# Fitting a minibinder to the strands and loops of a But2 domain

How does a small helical protein hold on to a surface that is partly oily and partly polar? Aromatic rings favor being covered, while serines, amides and exposed backbone need hydrogen-bond partners once water is pushed aside. This site, on the Ubiquitin 3 binding protein But2 C-terminal domain-containing protein from Coemansia, mixes both kinds of chemistry.

The target sequence: MKLSFAISAFAAAAAAAKNYMMPISKDAGLVYTNMMCGTTPCGDTNLSNQSTYTAFLGNRDFRRILMSYSLPSDITDASTIQSCTLMLPQPVSTSGTGSFYSLSVSPLVGDYDANTVTPRTAPPAGASIAQFSSTDNLMPPSIDVTAACKDAVGGNVGLMLDSYAGPVTFPTKLGGSTAQLMITTM

The starting 88-residue minibinder: ESVLVRLKRMLSEEQLKEIYAKVEEFAKSGSEEAKNKILDAIRKFAVERGVTDEEEIEDAVDQIRFILDEGKADNLLSILAQLIKEKQ

Here is the predicted structure of the unmutated complex.
């Protein structure tokens, strides 16, 4: 069997640094807008399997992105995690003054089913743990989420993505790109 | 409407600088008192600028409260710095 490059831990002692590139395991968009999404209130509507998701904390137009990752099963101790980086794709669009955008990430407190989750059923987010800001929307965002990975050992890393400066829209697997989680161990 | 566009419309350069200083103080202390000073200043300054729609003022306050409660005062400082630069 070959370890393709998402890299797994090996039989050698765990002291060697290793890199893992984890594909997204599940995601969903949340639209908190107090209006109808088709025939259902947006707060009761599942928005999964879309070609894009948008993060935007606007006036009465709150959109958030749920993203989750499975940690490699050989990572059993938080102390062995050197870093975790959320590598978002280049945004397909941003809005706001001067192409400025400002993103933050919060860990999820609880889990969700990507195919049924709605704003009303979504797990709460904890305090924001990381941020990314840029005046160059051609640069893909890269966000340090090491604390979330350390807290999630033995389970899944669940993340909530917010945008404070304006709407930021990201492609998904259906839209030709996906966010990855890079993990480096000691 | 993003918080960046809303603050740009509602506040003068001088008022943005005052809010920036108050957010810096909140970033150091984390106190509820420091947070409330930011929110009260936004209300006061919006009224001074002629905003009469109390719902619009409270919507702006709610957006700022959310950002501060999420522990993202640094993001708010970045937004304020951008706006101050644009008004110069």
């Amino acid at each position: 069997m070959k370890l393709s490059f998402a890299i797994s831990a090996f039989a050698a002692a765990a002291a060697a640094a290793k890199n893992y590139m984890m594909p997204i395991s599940k995601d969903a968009g949340l639209v908190y807008t107090n209006m109808m999404c088709g025939t259902t209130p947006c707060g009761d509507t599942n928005l999964s399997n879309q070609s894009t998701y948008t993060a935007f904390l606007g006036n009465r137009d709150f959109r958030r992105i749920l993203m989750s990752y499975s940690l490699p099963s050989d990572i059993t101790d938080a102390s062995t995690i050197q870093s975790c980086t959320l590598m978002l794709p280049q945004p397909v669009s941003t809005s706001g003054t001067g192409s400025f955008y400002s993103l933050s990430v919060s860990p999820l407190v609880g889990d969700y089913d990507a195919n049924t989750v709605t704003p009303r059923t979504a797990p709460p987010a904890g305090a924001s743990i990381a941020q990314f800001s840029s005046t160059d929307n051609l640069m893909p965002p890269s966000i340090d989420v090491t604390a979330a990975c350390k807290d999630a050992v033995g389970g899944n890393v669940g993340l909530m993505l917010d945008s404070y400066a304006g709407p930021v829209t990201f492609p998904t697997k259906l839209g030709g790109s996906t966010a990855q989680l890079m993990i480096t161990t000691m | 409407e993003s918080v960046l566009v809303r603050l740009k419309r509602m506040l003068s350069e001088e008022q943005l600088k005052e809010i920036y200083a108050k957010v810096e103080e909140f970033a150091k202390s984390g106190s509820e008192e420091a947070k409330n000073k930011i929110l009260d200043a936004i209300r006061k300054f919006a009224v001074e600028r002629g905003v009469t729609d109390e719902e619009e003022i409270e919507d702006a306050v709610d957006q700022i409260r959310f950002i501060l409660d999420e522990g993202k005062a640094d993001n708010l400082l970045s937004i304020l710095a951008q706006l101050i630069k644009e008004k110069q």

Every structure and binding outcome here comes from computation, not measurement. Each step makes one or two replacements in the working design, the best binder so far, and is judged against it.

## Phe66 to Ala

Binder Phe66, in helix 4, rests against target Leu57. Would alanine make a stronger or a weaker candidate?

Weaker, the prediction suggests, so phenylalanine stays. The variant cannot be placed reliably on the target, perhaps because a methyl group is too short to cover the leucine.

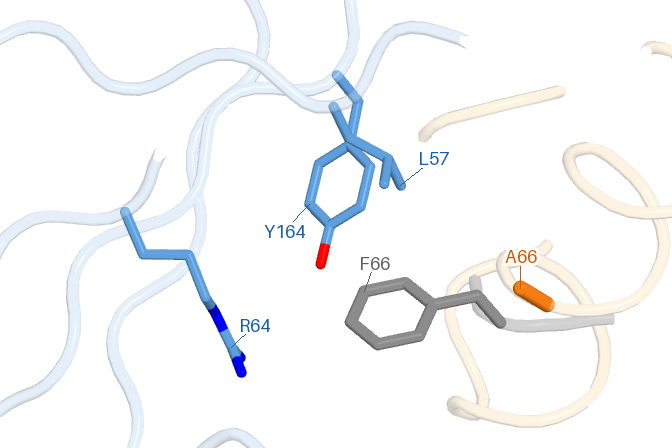
Phe66 to Ala, with the old side chain gray, the new one orange, and target Leu57, Arg64 and Tyr164 blue. Each close-up shows one of several predicted models, with close polar atoms joined by dashes; only those that persist from model to model count as bonds in the text.

## Leu4 to Asn

In helix 1, binder Leu4 touches target Phe100 and Ala165. Is asparagine affinity-enhancing, affinity-reducing or neutral?

It is predicted to enhance affinity, and joins the working design. Asn4 keeps only the Ala165 contact. Binder Glu1 and Lys72 gain hydrogen bonds while Ser2 loses one, so a smaller, polar residue may let the wider interface settle differently.

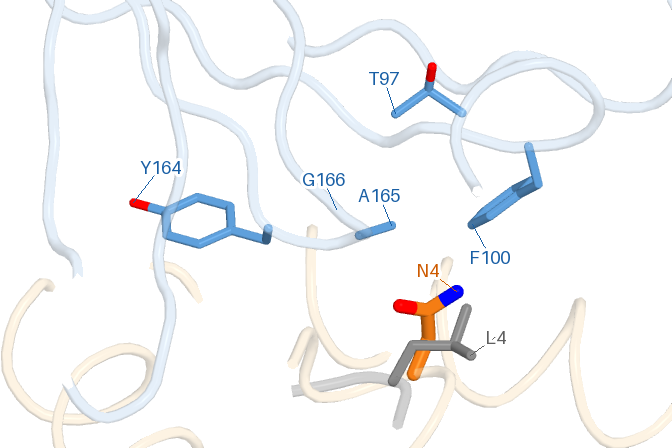
Leu4 to Asn beside target Phe100, Tyr164 and Ala165.

## Lys72 to Pro

From a binder loop, Lys72 hydrogen-bonds to target Ser104, Ser106 and Tyr164 and lies against Ser128. Is the proline variant predicted to be the better binder?

Yes, and it is carried forward. Pro72 gives up those bonds and nestles against target Ser128 and Gln131. Its ring may steady the loop enough to outweigh bonds that a flexible lysine could also make with water.

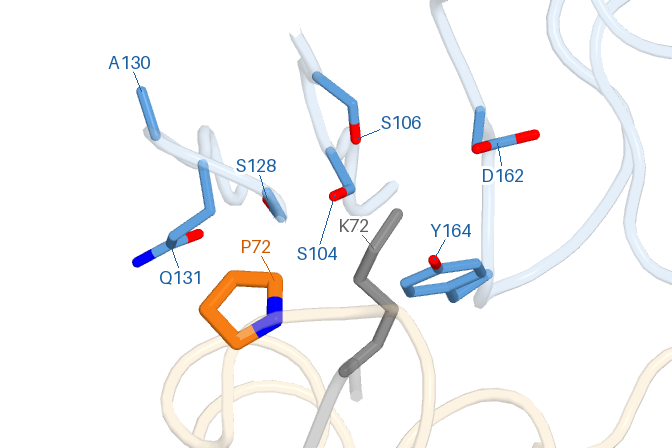
Lys72 to Pro among target Ser104, Ser128, Gln131 and Tyr164.

## Glu1 to Tyr

At the binder's tip, Glu1 only grazes target Phe56, Gly58 and Asn59. What impact does tyrosine have on binding?

Negative, as modelled, so Glu1 remains. Tyr1 makes a backbone hydrogen bond to target Asn59, but its ring finds no steady partner. These contacts do not clearly explain the decline.

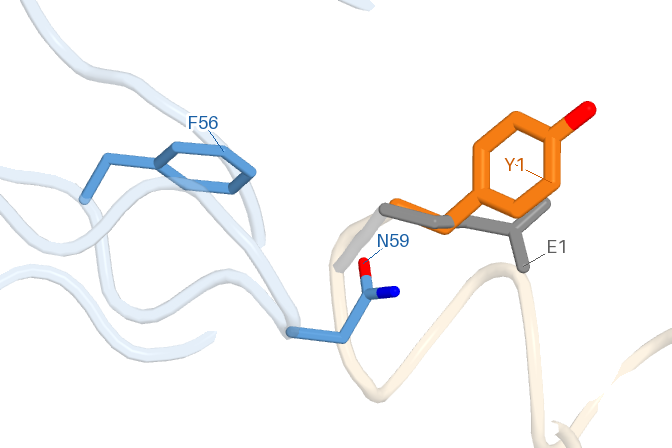
Glu1 to Tyr near target Phe56 and Asn59.

## Asn4 to Tyr

Binder Asn4 sits against target Ala165. Does tyrosine here raise binding?

It doesn't; predicted binding falls sharply, and Asn4 is kept. Tyr4 leans on target Phe100 instead, and binder Asp59, Phe66 and Ile67 each lose a contact. Leucine and tyrosine both reach Phe100 and both trail asparagine, suggesting that bulk here disturbs the fit elsewhere.

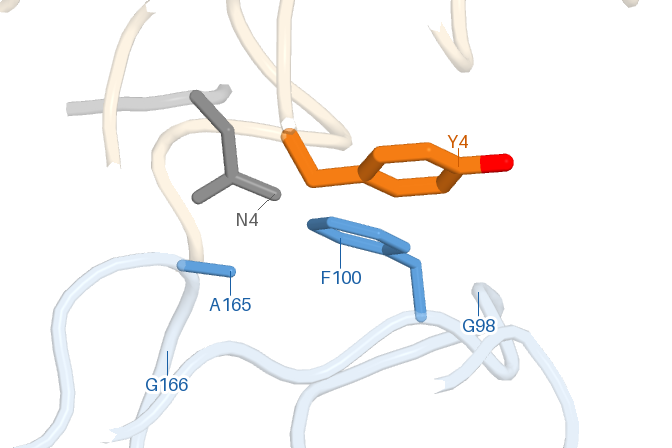
Asn4 to Tyr with target Phe100, Ala165 and Gly166.

## Gln82 to Glu

Binder Gln82, in helix 5, lies against target Phe100. Would glutamate make a stronger or a weaker candidate?

Much weaker, by prediction, and it is set aside. The Phe100 contact survives, but hydrogen bonds from binder Arg6 to target Asn59 and binder Ser78 to target Ser133 disappear. A negative charge is probably harder to accommodate beside the ring than a neutral amide.

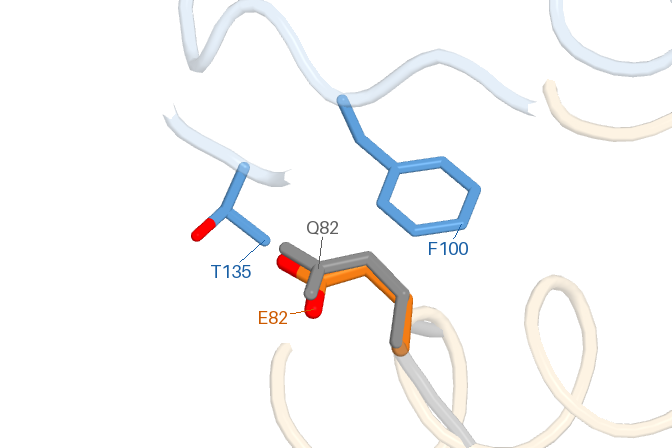
Gln82 to Glu beside target Phe100 and Thr135.

## Phe66 to Leu and Asp74 to Asn

Binder Phe66 now touches target Leu57, Phe62 and Tyr164, while Asp74 in helix 5 meets target Gln131. Do leucine and asparagine, respectively, enhance affinity, reduce it or leave it alone?

The pair is computed to be neutral and is not adopted. Leu66 contacts target Leu57 and Gly58, Asn74 only brushes Gln131, and other contacts are traded. Leucine may preserve enough oily surface, though the two effects cannot be separated.

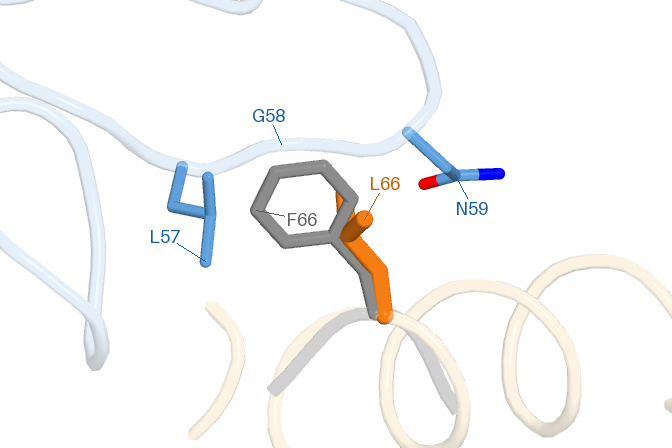
Phe66 to Leu near target Leu57, Gly58 and Asn59, with the old binder laid onto the new pose.

## Asn75 to Asp

In helix 5, binder Asn75 hydrogen-bonds to target Ser102 and the Leu103 backbone, and touches Gln131 and Tyr164. Is the aspartate variant predicted to bind better?

No, far worse, with no dependable pose, so Asn75 stays. Aspartate has nearly the same shape, but its side chain cannot donate a hydrogen bond and would probably bury an unpaired charge.

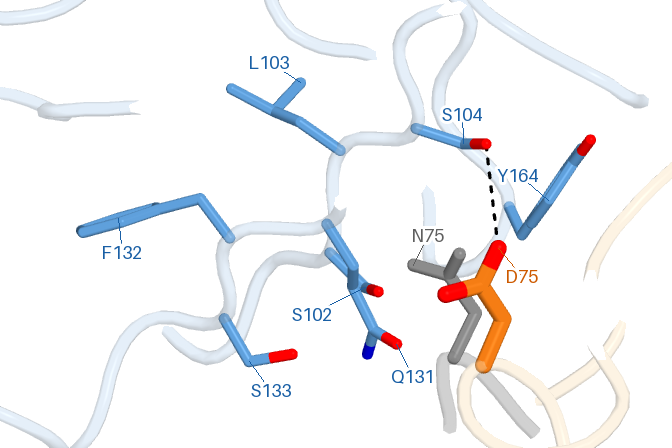
Asn75 to Asp among target Ser102, Leu103, Gln131 and Tyr164.

## Val5 to Tyr

Binder Val5, in helix 1, has only glancing contact with target Thr97. How does tyrosine affect binding?

The predicted effect is strongly negative, and valine is retained. Tyr5 finds no lasting target contact, while binder Ser78 loses its bond to target Ser133. The contacts leave so large a drop unexplained.

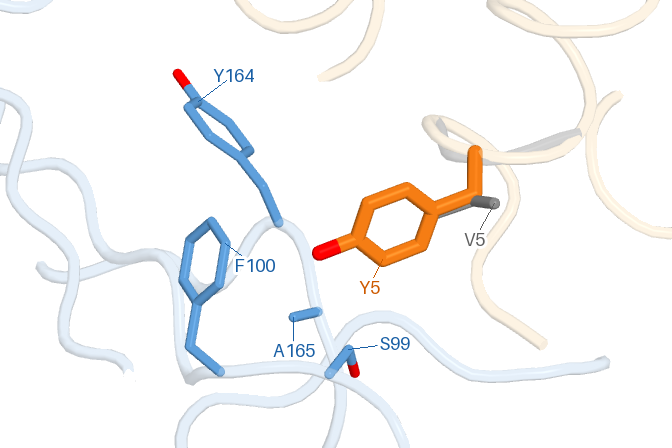
Val5 to Tyr with target Phe100, Tyr164 and Ala165, the old binder overlaid on the new pose.

## Ile67 to Val

Binder Ile67, in helix 4, bridges target Leu57 and Tyr164. Does trimming it to valine raise binding?

No, modelled binding drops steeply, so isoleucine stays. Val67 reaches Tyr164 but not Leu57, and neighboring binder Phe66 loses touch with Tyr164. One extra carbon appears to help hold this hydrophobic cluster together.

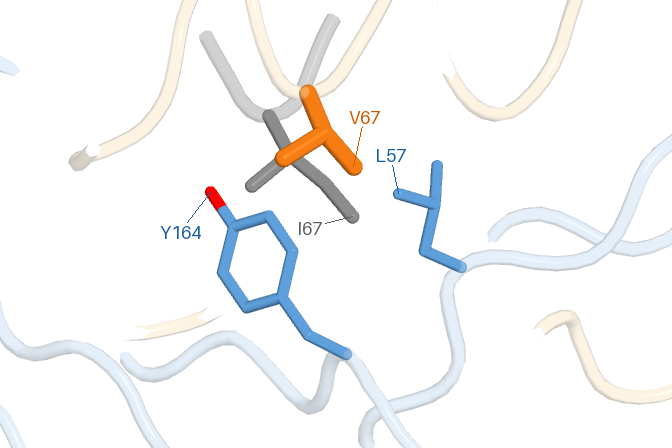
Ile67 to Val with target Leu57 and Tyr164.

## Phe66 to Arg and Gly71 to Asp

Binder Phe66 covers target Leu57, Phe62 and Tyr164, while the binder's loop residue Gly71 skims target Ser104, Ser128 and Tyr164. Would arginine at 66 with aspartate at 71 make a stronger or a weaker candidate?

A far weaker one is predicted, and neither is kept. No reliable pose emerges. Charge on an oily patch could be responsible, as could losing glycine's backbone freedom.

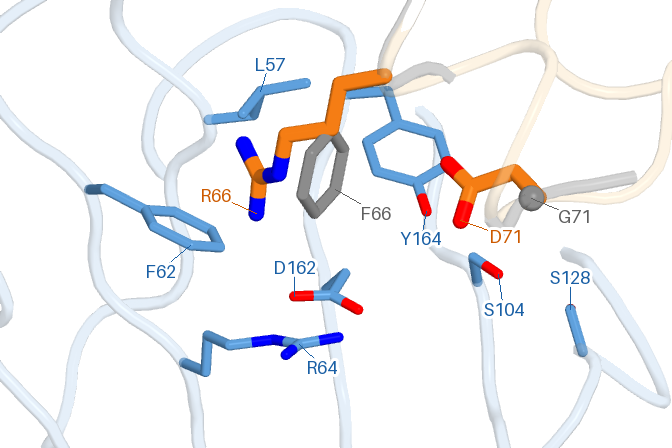
Phe66 to Arg and Gly71 to Asp, laid onto the earlier pose, with target Leu57, Phe62, Ser104 and Tyr164.

## Arg6 to Glu and Phe66 to Tyr

Binder Arg6, in helix 1, hydrogen-bonds to target Asn59, and Phe66 occupies the same oily patch. Is glutamate at 6 with tyrosine at 66 affinity-enhancing, affinity-reducing or neutral?

Strongly affinity-reducing, by prediction, so the working design stands. The variant's placement is uncertain. Either the charge reversal or a hydroxyl among hydrophobic neighbors might be the cause.

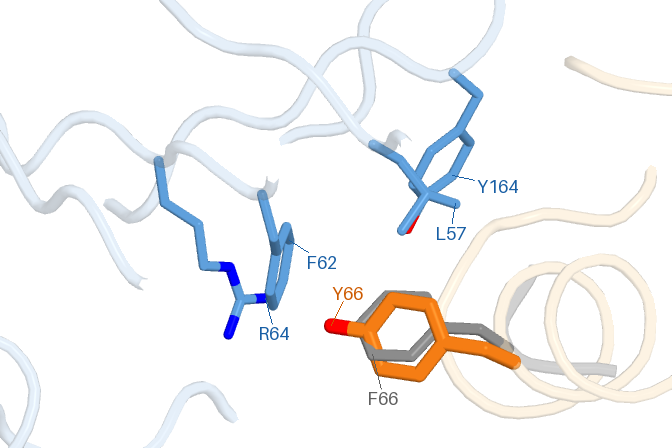
Phe66 to Tyr, laid onto the earlier pose, beside target Leu57, Phe62, Arg64 and Tyr164.

## Ser78 to Phe

In helix 5, binder Ser78 hydrogen-bonds to target Ser133. Is the phenylalanine variant predicted to be the better binder?

No, it ranks worse and is dropped. Phe78 reaches target Phe100, Ser133 and Thr135, but the pose shifts. Binder Arg6 and Asp74 lose contacts, and Glu55 loses its salt bridge to target Arg60. The rigid ring may fit only by displacing the binder.

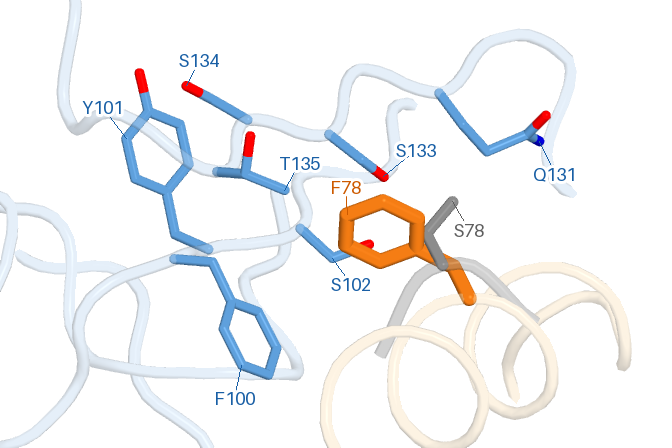
Ser78 to Phe near target Phe100, Ser133 and Thr135.

## Asp74 to Lys and Ser78 to Leu

Binder Asp74 rests on target Gln131, a helical turn from Ser78 and its bond to target Ser133. What is the impact of lysine at 74 with leucine at 78?

Strongly positive, as computed, and both enter the working design. Lys74 keeps the Gln131 contact, and Leu78 lies against target Phe132 and Ser133. Binder Pro72 adds contacts with target Ser104 and Tyr164, and binder Asn75 gains a backbone hydrogen bond to target Ser102, although polar links to target Asn59 and Arg60 are lost.

Closer packing along the strands seems to outweigh those losses. Leucine may fill space that suits phenylalanine poorly, but neither replacement can be credited alone.

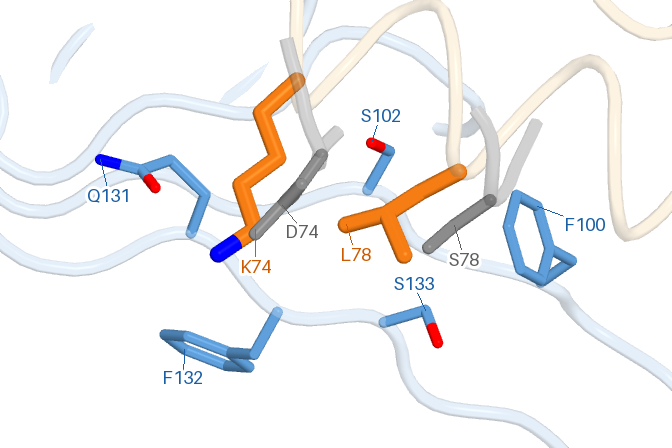
Asp74 to Lys and Ser78 to Leu with target Gln131, Phe132 and Ser133.

## Ser2 to Met and Gln82 to Met

In the binder's opening loop, Ser2 touches target Ala165 and hydrogen-bonds to its backbone, while binder Gln82 meets target Phe100. Does methionine at both positions raise binding?

It doesn't; expected binding is far lower, and both are discarded. The variant has no trustworthy pose. Losing serine's hydroxyl is one possible cause, but position 82 may contribute too.

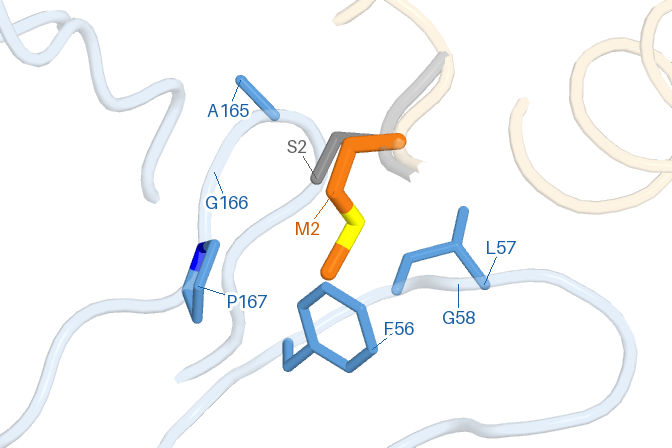
Ser2 to Met, laid onto the earlier pose, near target Ala165, Gly166 and Pro167.

## Leu11 to Met and Asp59 to Glu

Binder Leu11, in a loop, has no stable target contact, and Asp59 in helix 4 just brushes target Asn59 and Arg60. Would methionine at 11 with glutamate at 59 make a stronger or a weaker candidate?

Neither; the prediction is about equivalent, and the working design is unchanged. Met11 still lacks a target partner. The longer Glu59 reaches target Asn59 and binder Asn4 bonds to the backbone of target Gly166, apparently to little net benefit.

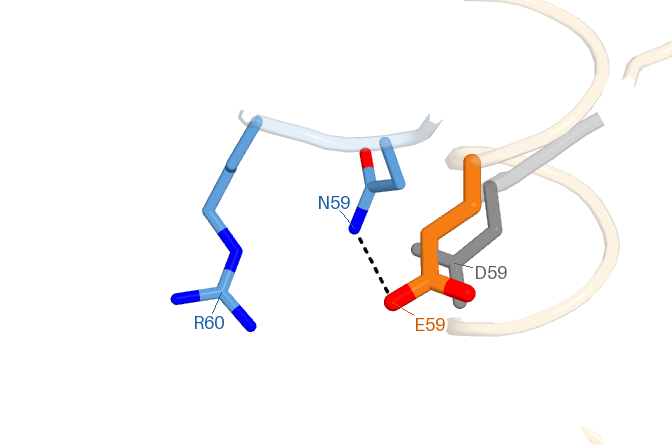
Asp59 to Glu beside target Asn59 and Arg60.

## What this target wants from a binder

The best design overall carries Leu4 to Asn, Lys72 to Pro, Asp74 to Lys and Ser78 to Leu. It is predicted to bind far better than the start, with a confidently modelled interface.

Its sequence: ESVNVRLKRMLSEEQLKEIYAKVEEFAKSGSEEAKNKILDAIRKFAVERGVTDEEEIEDAVDQIRFILDEGPAKNLLLILAQLIKEKQ

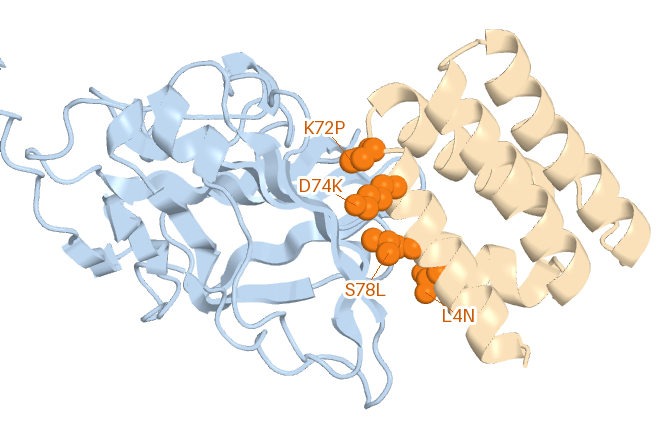
The final complex, with the target pale blue, the binder pale orange and side chains that differ from the start as orange spheres.

The predictions favor an interface carried by binder helices 4 and 5 and the loop between them. Hydrophobic Phe66 and Ile67 cover the target's Leu57, Phe62 and Tyr164 patch, Pro72 supplies compact packing, and the neutral amide of Asn75 bonds to a target strand. Lys74 and Leu78 are favored as a pair along target Gln131 to Ser133, while binder Ile79 and Gln82 meet target Phe100. Near target Ala165, the favored binder residues are small and polar: Ser2 and Asn4.

The predictions disfavor acids at binder positions 75 and 82, aromatic rings at 1, 4, 5 and 78, and trimming Phe66 to alanine or Ile67 to valine. Some polar links to the target's Asn59 and Arg60 loop appear expendable when packing on the strands improves.